# Reading the interface between a minibinder and a PIN domain

Target sequence: MTNSALLLDTHIWFKHQTLPHLLKPAIVDAIDQAAERNEVFVSVISIWEFAMLERDGKLELDGGVDRWCREALAKPGIALLPLSPQIAIDSVYLKEPMHKDPADRILVASARVERLTLVTRDRAILNCAEAIGLICLPA

Starting binder sequence: RLRFRLPKTEEEAKREVKRLRRILKEYSDGEMSYSDRKNAEFFLELAEYMLEKFENEGSFELPR

Computed backbone of the complex, before any changes:
Amino acid sequence: MTNSALLLDTHIWFKHQTLPHLLKPAIVDAIDQAAERNEVFVSVISIWEFAMLERDGKLELDGGVDRWCREALAKPGIALLPLSPQIAIDSVYLKEPMHKDPADRILVASARVERLTLVTRDRAILNCAEAIGLICLPA
Amino acid sequence: RLRFRLPKTEEEAKREVKRLRRILKEYSDGEMSYSDRKNAEFFLELAEYMLEKFENEGSFELPR
């Protein structure tokens, strides 16, 4: 189907790292195959989302967000995608119907600018993907 | 209010499922931010999976 490099959204990253059986087998296979090619990425914005959830008391991870992220990023084949100036700018100019949530806009812009396939189950993102030139792998 | 830790026992999983279902039922889309509703749905999915595993296997250990 696809040999594209993958960008995992925040929830997909958590599931793959912690509870991979919650993901469809085909999605796990796609991520694992991309990891064998060193082509799985996660955005720094996902770390920001976890940190905000921890700060706000909405999510508790054993050992804290910092440790969880460090262990997840130590996994072979997964790389952290920084927030480039081009991604930041693209995120602001995404057209409707893309909604206003900053984290989702950064994830979408990251995938667009870096030509990655966004792995997500977010219906709002999936429904607008064609309109904004986003390639998705529906999880 | 929205507070989640991955359950480590069947008892914890039962409490989290019940709590998260109540939160999602009691708050309409306009009363909860888009981000909070999305995360609550995510946490409920995790809790429900853990409960299923604990009920079916008697015990369950998280991957390391």
């Amino acid at each position: 189907m696809t040999n594209s490099a993958l960008l995992l959204d925040t929830h997909i990253w958590f599931k793959h790292q912690t509870l991979p059986h919650l993901l469809k087998p085909a999605i796990v296979d796609a991520i694992d195959q991309a990891a064998e090619r060193n082509e799985v990425f996660v955005s720094v914005i996902s770390i920001w989302e976890f940190a905000m959830l921890e700060r706000d008391g909405k999510l508790e991870l054993d050992g804290g967000v910092d440790r969880w992220c460090r262990e997840a990023l130590a996994k072979p084949g997964i790389a952290l995608l920084p927030l480039s100036p081009q991604i930041a700018i693209d995120s602001v100019y995404l057209k409707e119907p893309m909604h206003k949530d900053p984290a989702d806009r950064i994830l979408v812009a990251s995938a667009r600018v870096e030509r990655l396939t966004l792995v997500t189950r977010d219906r709002a993102i999936l429904n607008c993907a064609e309109a904004i030139g986003l390639i998705c792998l529906p999880a | 209010r929205l507070r989640f830790r991955l359950p480590k026992t069947e008892e914890e999983a039962k409490r989290e499922v019940k709590r998260l279902r109540r939160i999602l039922k009691e708050y309409s889309d306009g009363e909860m931010s888009y981000s909070d509703r999305k995360n609550a749905e995510f946490f409920l999915e995790l809790a429900e999976y853990m409960l299923e595993k604990f009920e079916n296997e008697g015990s369950f250990e998280l991957p390391r």

The target was the PIN domain nuclease of a toxin-antitoxin system from Granulicella rosea. Its site combined a largely nonpolar patch (F14, L19, L22) with charged residues such as K15, K58, D104, R121 and D122. The 64-residue binder laid helix 2 across this surface, while its N-terminal loop made backbone hydrogen bonds with target K58 and E60.

All structures were computed, and the effect of each substitution was inferred from those predictions rather than measured. Each mutant was built on, and compared with, the best design so far, called the parent. Substitutions always refer to the binder.

## 1. R3F

R3, in the binder's N-terminal loop, only grazed target G57 and K58. The R3F mutant was predicted to bind about as well as the parent and was not kept. The new ring rested against target E60, apparently too little to matter alone.

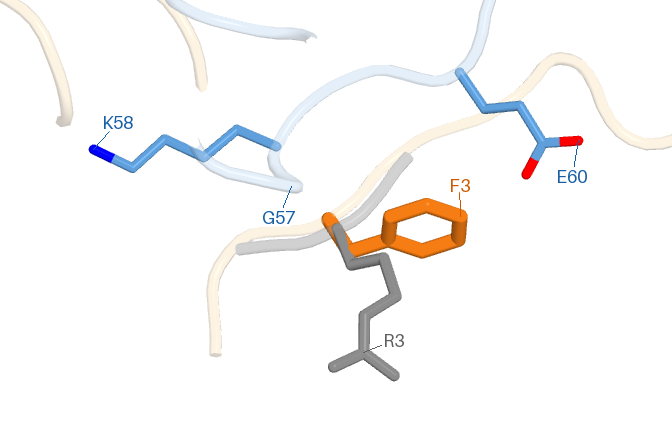
R3F near target G57, K58 and E60, with the old side chain gray, the new one orange and target residues blue. In every panel, a dashed line is a polar contact in that particular model; the text counts only contacts that most of the models share.

## 2. R3F and M50I

R3F was now paired with a substitution at M50, which lay against target L19 from helix 2. In the model, this mutant bound more strongly, and it became the parent. F3 again met target E60, and I50 still touched L19. Since R3F alone had been neutral, the gain probably came from M50I or from the combination. Isoleucine is less flexible than methionine and may give up less freedom when it settles against a leucine.

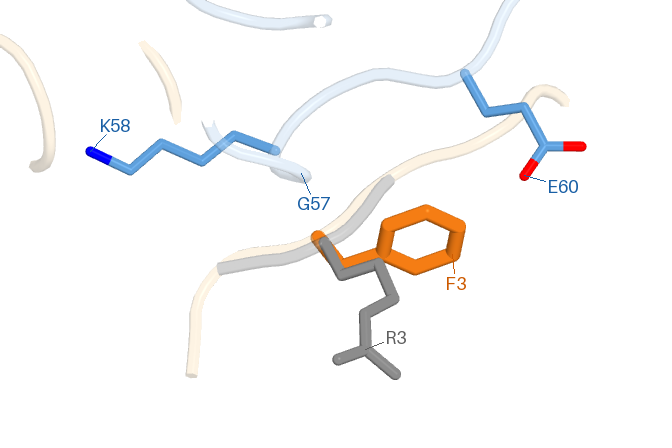
R3F beside target G57, K58 and E60.

## 3. F42T

F42, on helix 2, nestled against target H11, F14 and K15. Relative to the parent, F42T was predicted to bind worse, and it was dropped. Threonine reached the same residues, but binder L46 and I50 lost touch with target L19. A small polar side chain probably could not fill the space as the aromatic ring had.

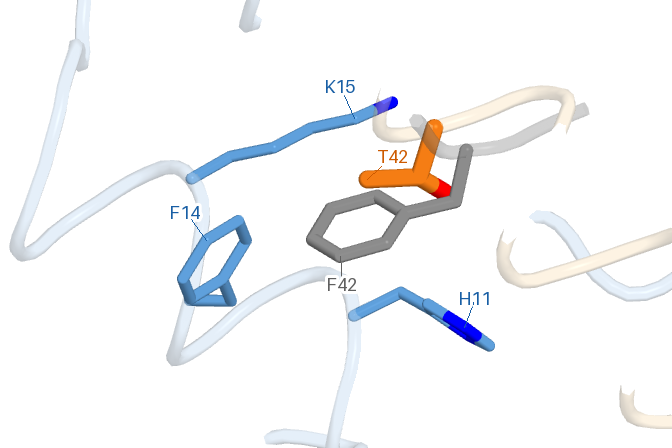
F42T among target H11, F14 and K15.

## 4. L6I and L62A

Both binder leucines sat in loops, L6 brushing target F14, T18 and E60, and L62 brushing T18 and L19. The mutant's computed affinity was about the same, so the parent stayed. I6 kept the same faint contacts and A62 made no lasting ones, suggesting that neither leucine had contributed much.

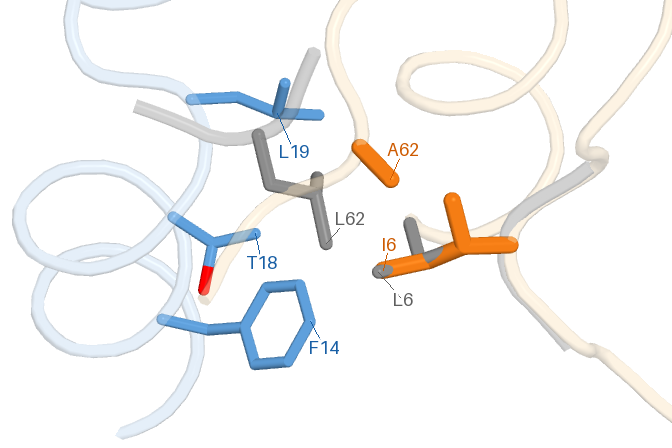
L6I and L62A near target F14, T18 and L19.

## 5. E16I

E16 sat on binder helix 1, with no persistent contact with the target. The substitution was predicted to favor binding, and this mutant became the parent. I16 did not reach the target either, but binder L2 and F3 gained contacts with target K58, and L6 with T18. Isoleucine may have steadied the binder's fold and helped position its N-terminal loop, though no direct contact explained the gain.

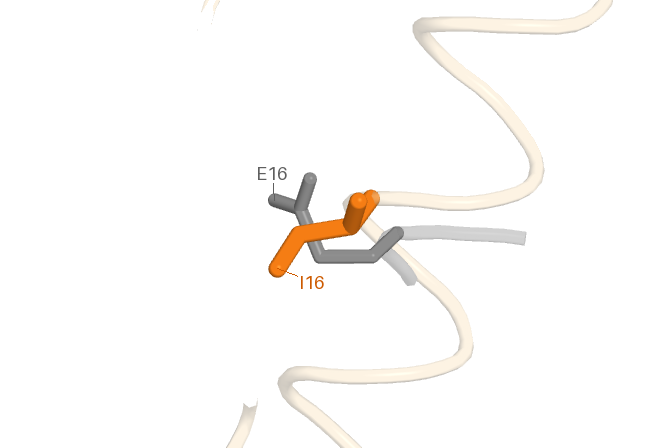
E16I, with no target residue close enough to draw.

## 6. N56E and P63A

Binder N56, on helix 2, made no regular contact with the target, while P63, in the C-terminal loop, leaned on target P20. The calculations indicated that the pair was neutral toward complex formation, and it was not kept. E56 stayed clear and A63 still met P20, so that contact did not seem to need a proline ring.

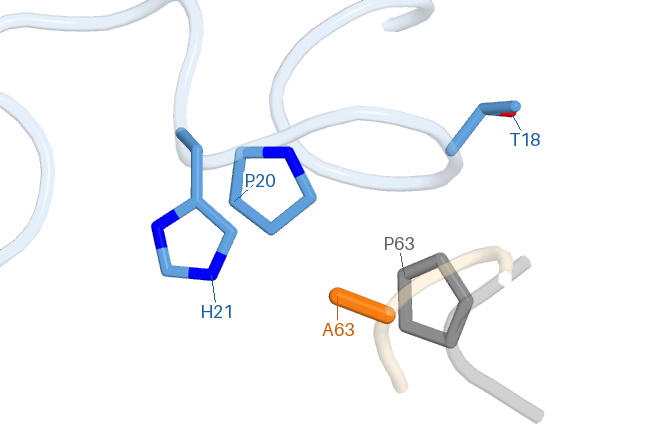
P63A near target T18, P20 and H21.

## 7. F42T and L46N

These neighbors on helix 2 together covered target H11, F14, K15 and L19, with L46 on F14 and L19. The mutant was predicted to bind far worse and was discarded. T42 lost its packing against F14 and K15, although it gained a backbone hydrogen bond to K15. N46 touched target F14, L19 and L22 and hydrogen-bonded to K15 and T18.

New hydrogen bonds probably could not repay the cost of burying polar groups against a greasy surface. The drop exceeded that of F42T alone on an earlier parent, which suggested that L46N added to it.

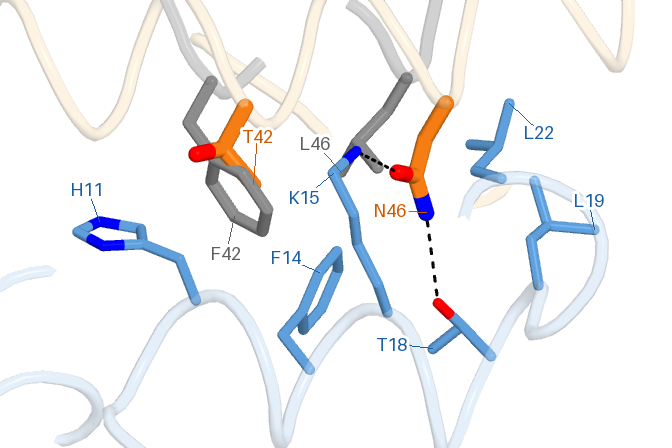
L46N and F42T among target H11, F14, K15, T18, L19 and L22.

## 8. D36W

D36, on helix 2, formed a salt bridge with target K58. Modelled binding was far weaker with D36W, and the parent stayed. Tryptophan only skimmed K58, and binder Y49 lost its contact with target H21. The likely cause was the missing charge pair, perhaps compounded by a bulky ring at a polar position.

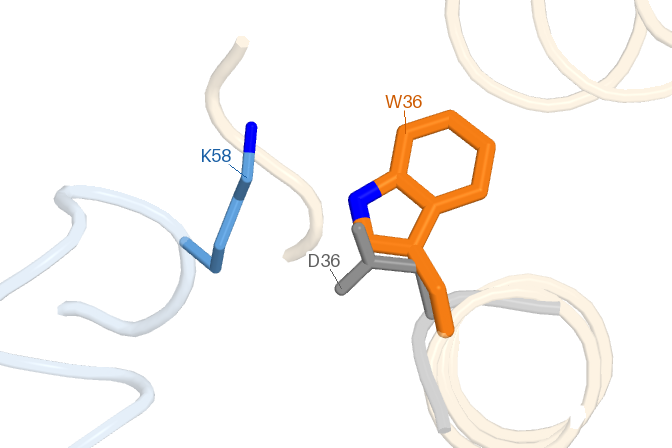
D36W beside target K58.

## 9. Y34Q

Y34, on helix 2, hydrogen-bonded to target H99, D104 and D122 and lay against H99 and D101. Relative to the parent, Y34Q was expected to bind about the same, and it was not kept. Glutamine held none of those contacts. Polar groups can often bond to water about as well as to a partner protein, which may explain why such a well-connected residue proved dispensable.

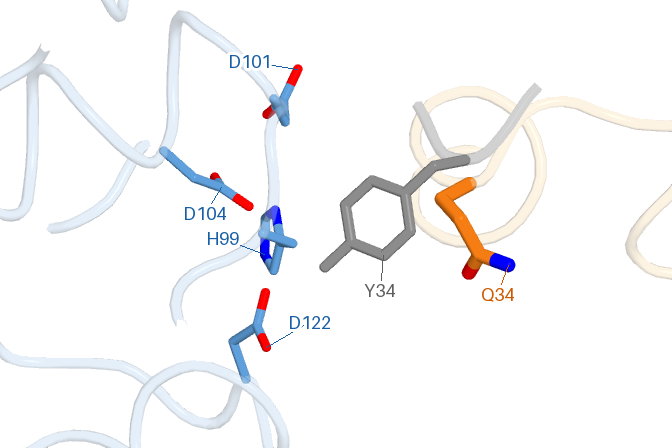
Y34Q near target H99, D101, D104 and D122.

## 10. E11A and K18E

Neither of these helix 1 residues engaged the target. The mutant's predicted affinity matched the parent's, and it was set aside. The replacements also stayed off the interface, which probably explained why removing one charge and reversing another mattered so little.

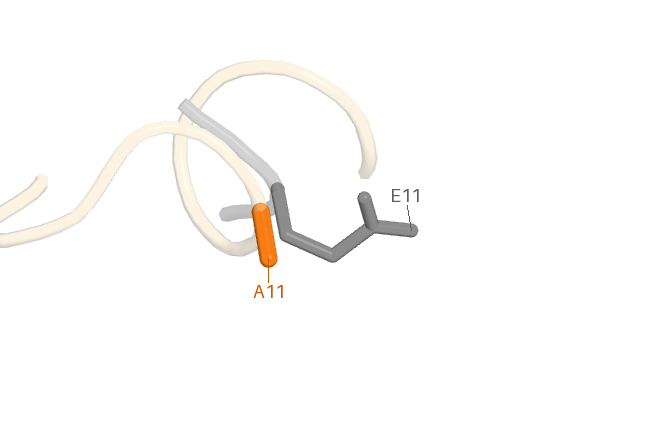
E11A, with no target residue within drawing range.

## 11. F60M

F60, in the binder's C-terminal loop, rested on target L19. F60M appeared inconsequential for predicted binding and was not kept. Methionine made no sustained contact with the target. Binder L46, Y49 and I50 also covered L19, so the ring may have been redundant.

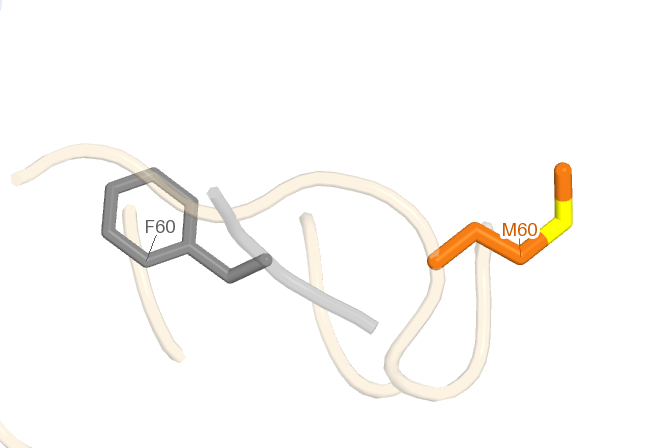
F60M, with the old binder laid onto the new pose and no target residue near enough to draw.

## 12. P63V

Binder P63, which leaned on target P20, was now replaced alone. The calculations found P63V neutral toward complex formation, so the parent stayed. Valine only brushed target Q17, T18 and P20, and binder K8 lost its salt bridge with target D62. Neither the proline's contact nor that bridge seemed essential.

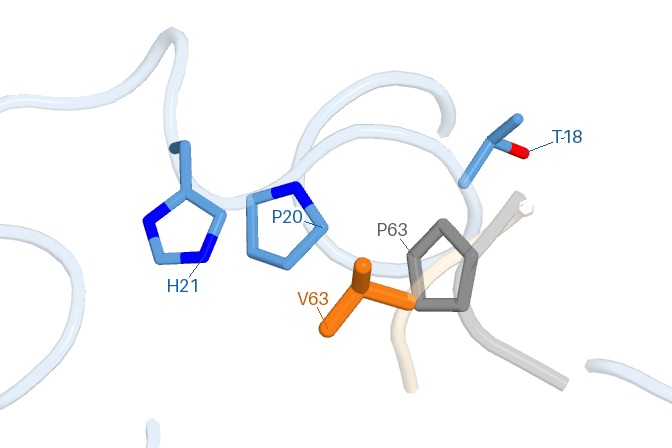
P63V near target T18, P20 and H21.

## 13. L62V

Binder L62 made only glancing contact with target T18 and L19. The L62V mutant was predicted to bind about as well as the parent and was not kept. Valine settled against T18, but a small contact at the rim of the site apparently added little.

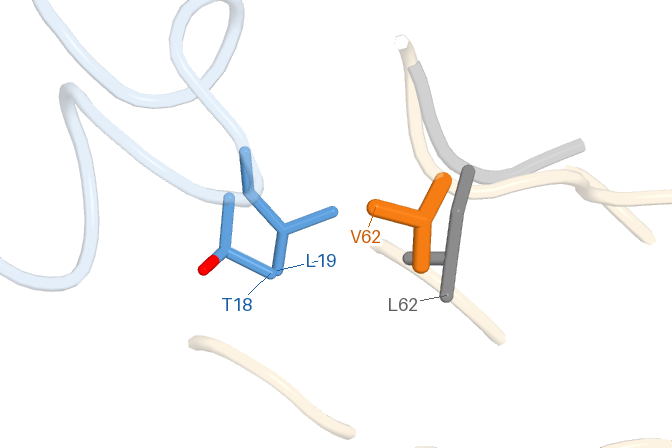
L62V beside target T18 and L19.

## 14. E57D and P63A

Binder E57, on helix 2, did not engage the target, while P63 touched target P20. In the model, this mutant bound as strongly as the parent, which was retained. D57 stayed clear, and A63 kept the P20 contact while adding a backbone hydrogen bond with target T18. Alanine has the amide hydrogen that proline lacks, but the extra bond brought no evident benefit.

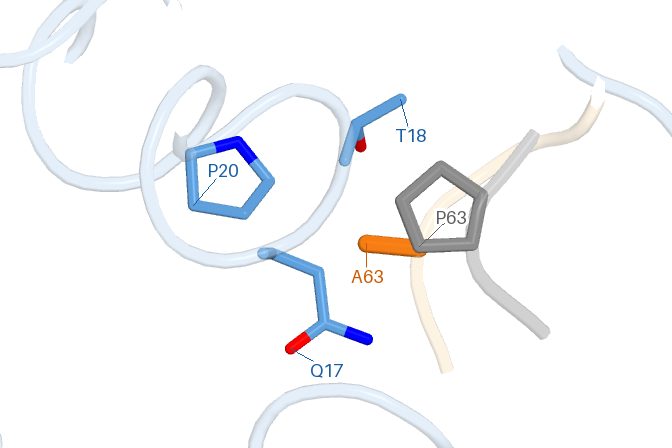
P63A near target Q17, T18 and P20.

## 15. R64A

The binder's last residue, R64, lay against target Q17 and hydrogen-bonded to its backbone, close to the positive charge of target K75. R64A was expected to bind about the same and was not kept. Alanine lost these contacts. Relief of repulsion may have offset the lost bond, or the chain end may simply have mattered little.

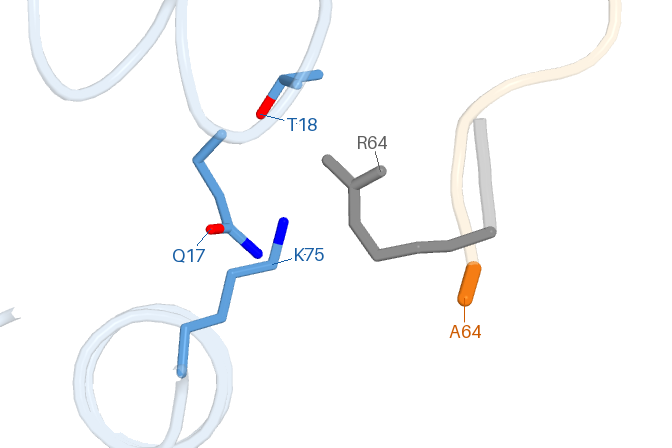
R64A near target Q17, T18 and K75.

## 16. F3W and L46Q

Binder F3 lay against target K58 and E60, and L46 against F14 and L19. The mutant's computed affinity was lower, and it was dropped. W3 left E60 but stayed on K58, adding a backbone hydrogen bond there, while Q46 touched target F14, L19 and L22. As with asparagine, an amide on this nonpolar patch was a plausible cause, but neither substitution was tested alone.

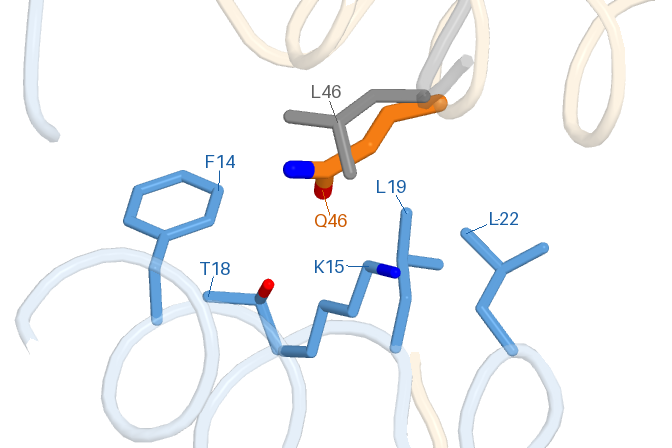
L46Q among target F14, K15, T18, L19 and L22.

## 17. R5K and L6R

In the binder's N-terminal loop, R5 formed a salt bridge with target E60, and L6 touched target T18. The pair was predicted to be unfavorable to binding and was not kept. K5 preserved its bridge, while R6 left T18 and paired with target D62, which binder K8 no longer bridged. Arginine may have traded away a nonpolar contact for no net gain in charge pairing, although R5K could have contributed too.

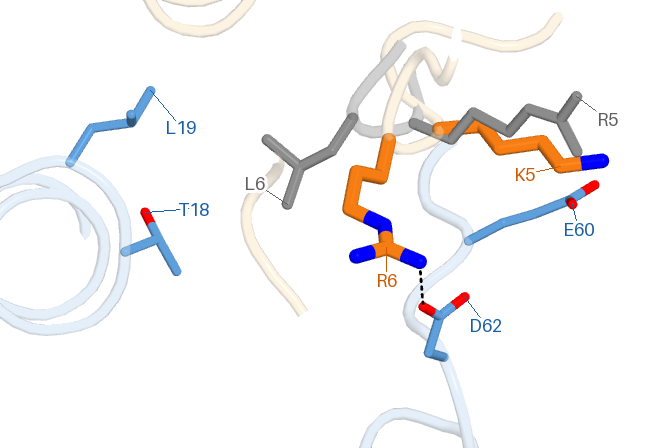
L6R and R5K near target T18, L19, E60 and D62.

## 18. E45L

E45, on helix 2, formed salt bridges with target K15 and R121 and touched L22. The calculations indicated that E45L strongly disfavored complex formation, and it was discarded. The mutant could not be placed reliably on the target, so its contacts were unknown. Leucine cannot pair with either positive charge, suggesting that the glutamate had anchored the helix.

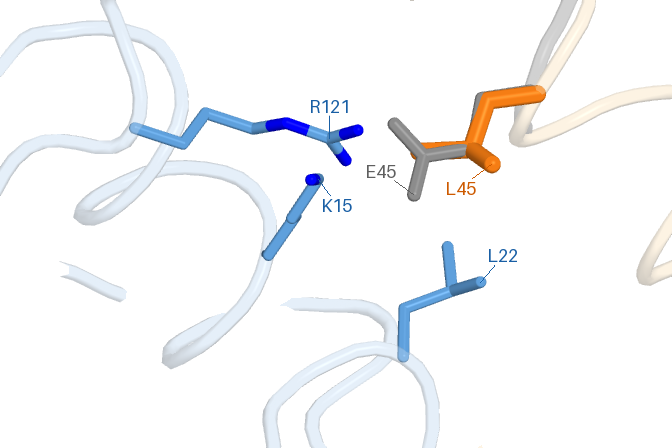
E45L laid onto the parent's pose, beside target K15, L22 and R121.

## 19. K38R and R64K

K38, on helix 2, lay against target H11 and formed salt bridges with D104 and D122, while binder R64 contacted target Q17. The mutant was predicted to bind about as well, so the parent stayed. R38 preserved the lysine's contacts, and K64 let go of the target. Either positive side chain seemed to suit the two aspartates.

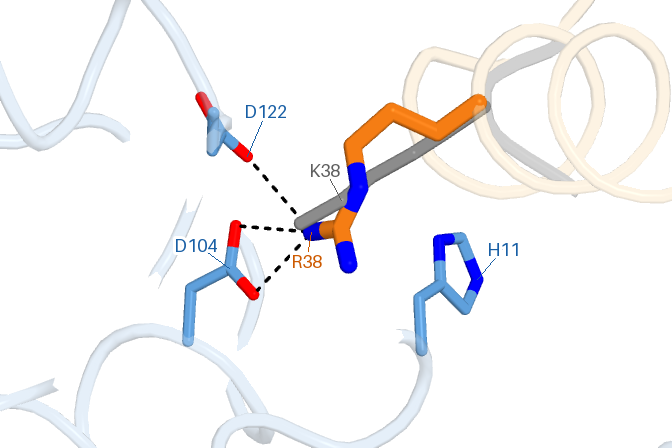
K38R beside target H11, D104 and D122.

## The resulting design

The best design carried R3F, E16I and M50I. It was predicted to bind better than the starting binder, with a confidently modelled interface.

Final binder sequence: RLFFRLPKTEEEAKRIVKRLRRILKEYSDGEMSYSDRKNAEFFLELAEYILEKFENEGSFELPR

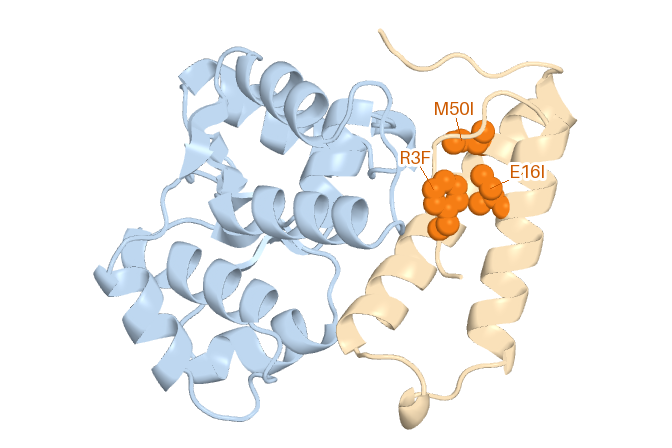
The whole final complex, with the target pale blue, the binder pale orange and the side chains that differ from the start as orange spheres.

## What this target wants from a binder

The predictions favored a helix with a nonpolar center flanked by matched charges. Binder position 42 did better with an aromatic ring than with threonine against target H11, F14 and K15. Leucine at 46 and isoleucine at 50 appeared to suit the patch around target L19, although both positions were only changed alongside others. Acidic side chains were favored at 45, facing target K15 and R121, and at 36, facing K58. Lysine and arginine both served at 38, opposite target D104 and D122, but no uncharged residue was tried there.

Away from the interface, the predictions favored isoleucine over glutamate at binder position 16, possibly through support of the N-terminal loop. Y34 and the C-terminal loop tolerated the substitutions tried, despite their contacts.

The models argued most strongly against replacing D36 or E45 with nonpolar residues and against making positions 42 and 46 polar, even where new hydrogen bonds formed. More tentatively, they also disfavored arginine at position 6.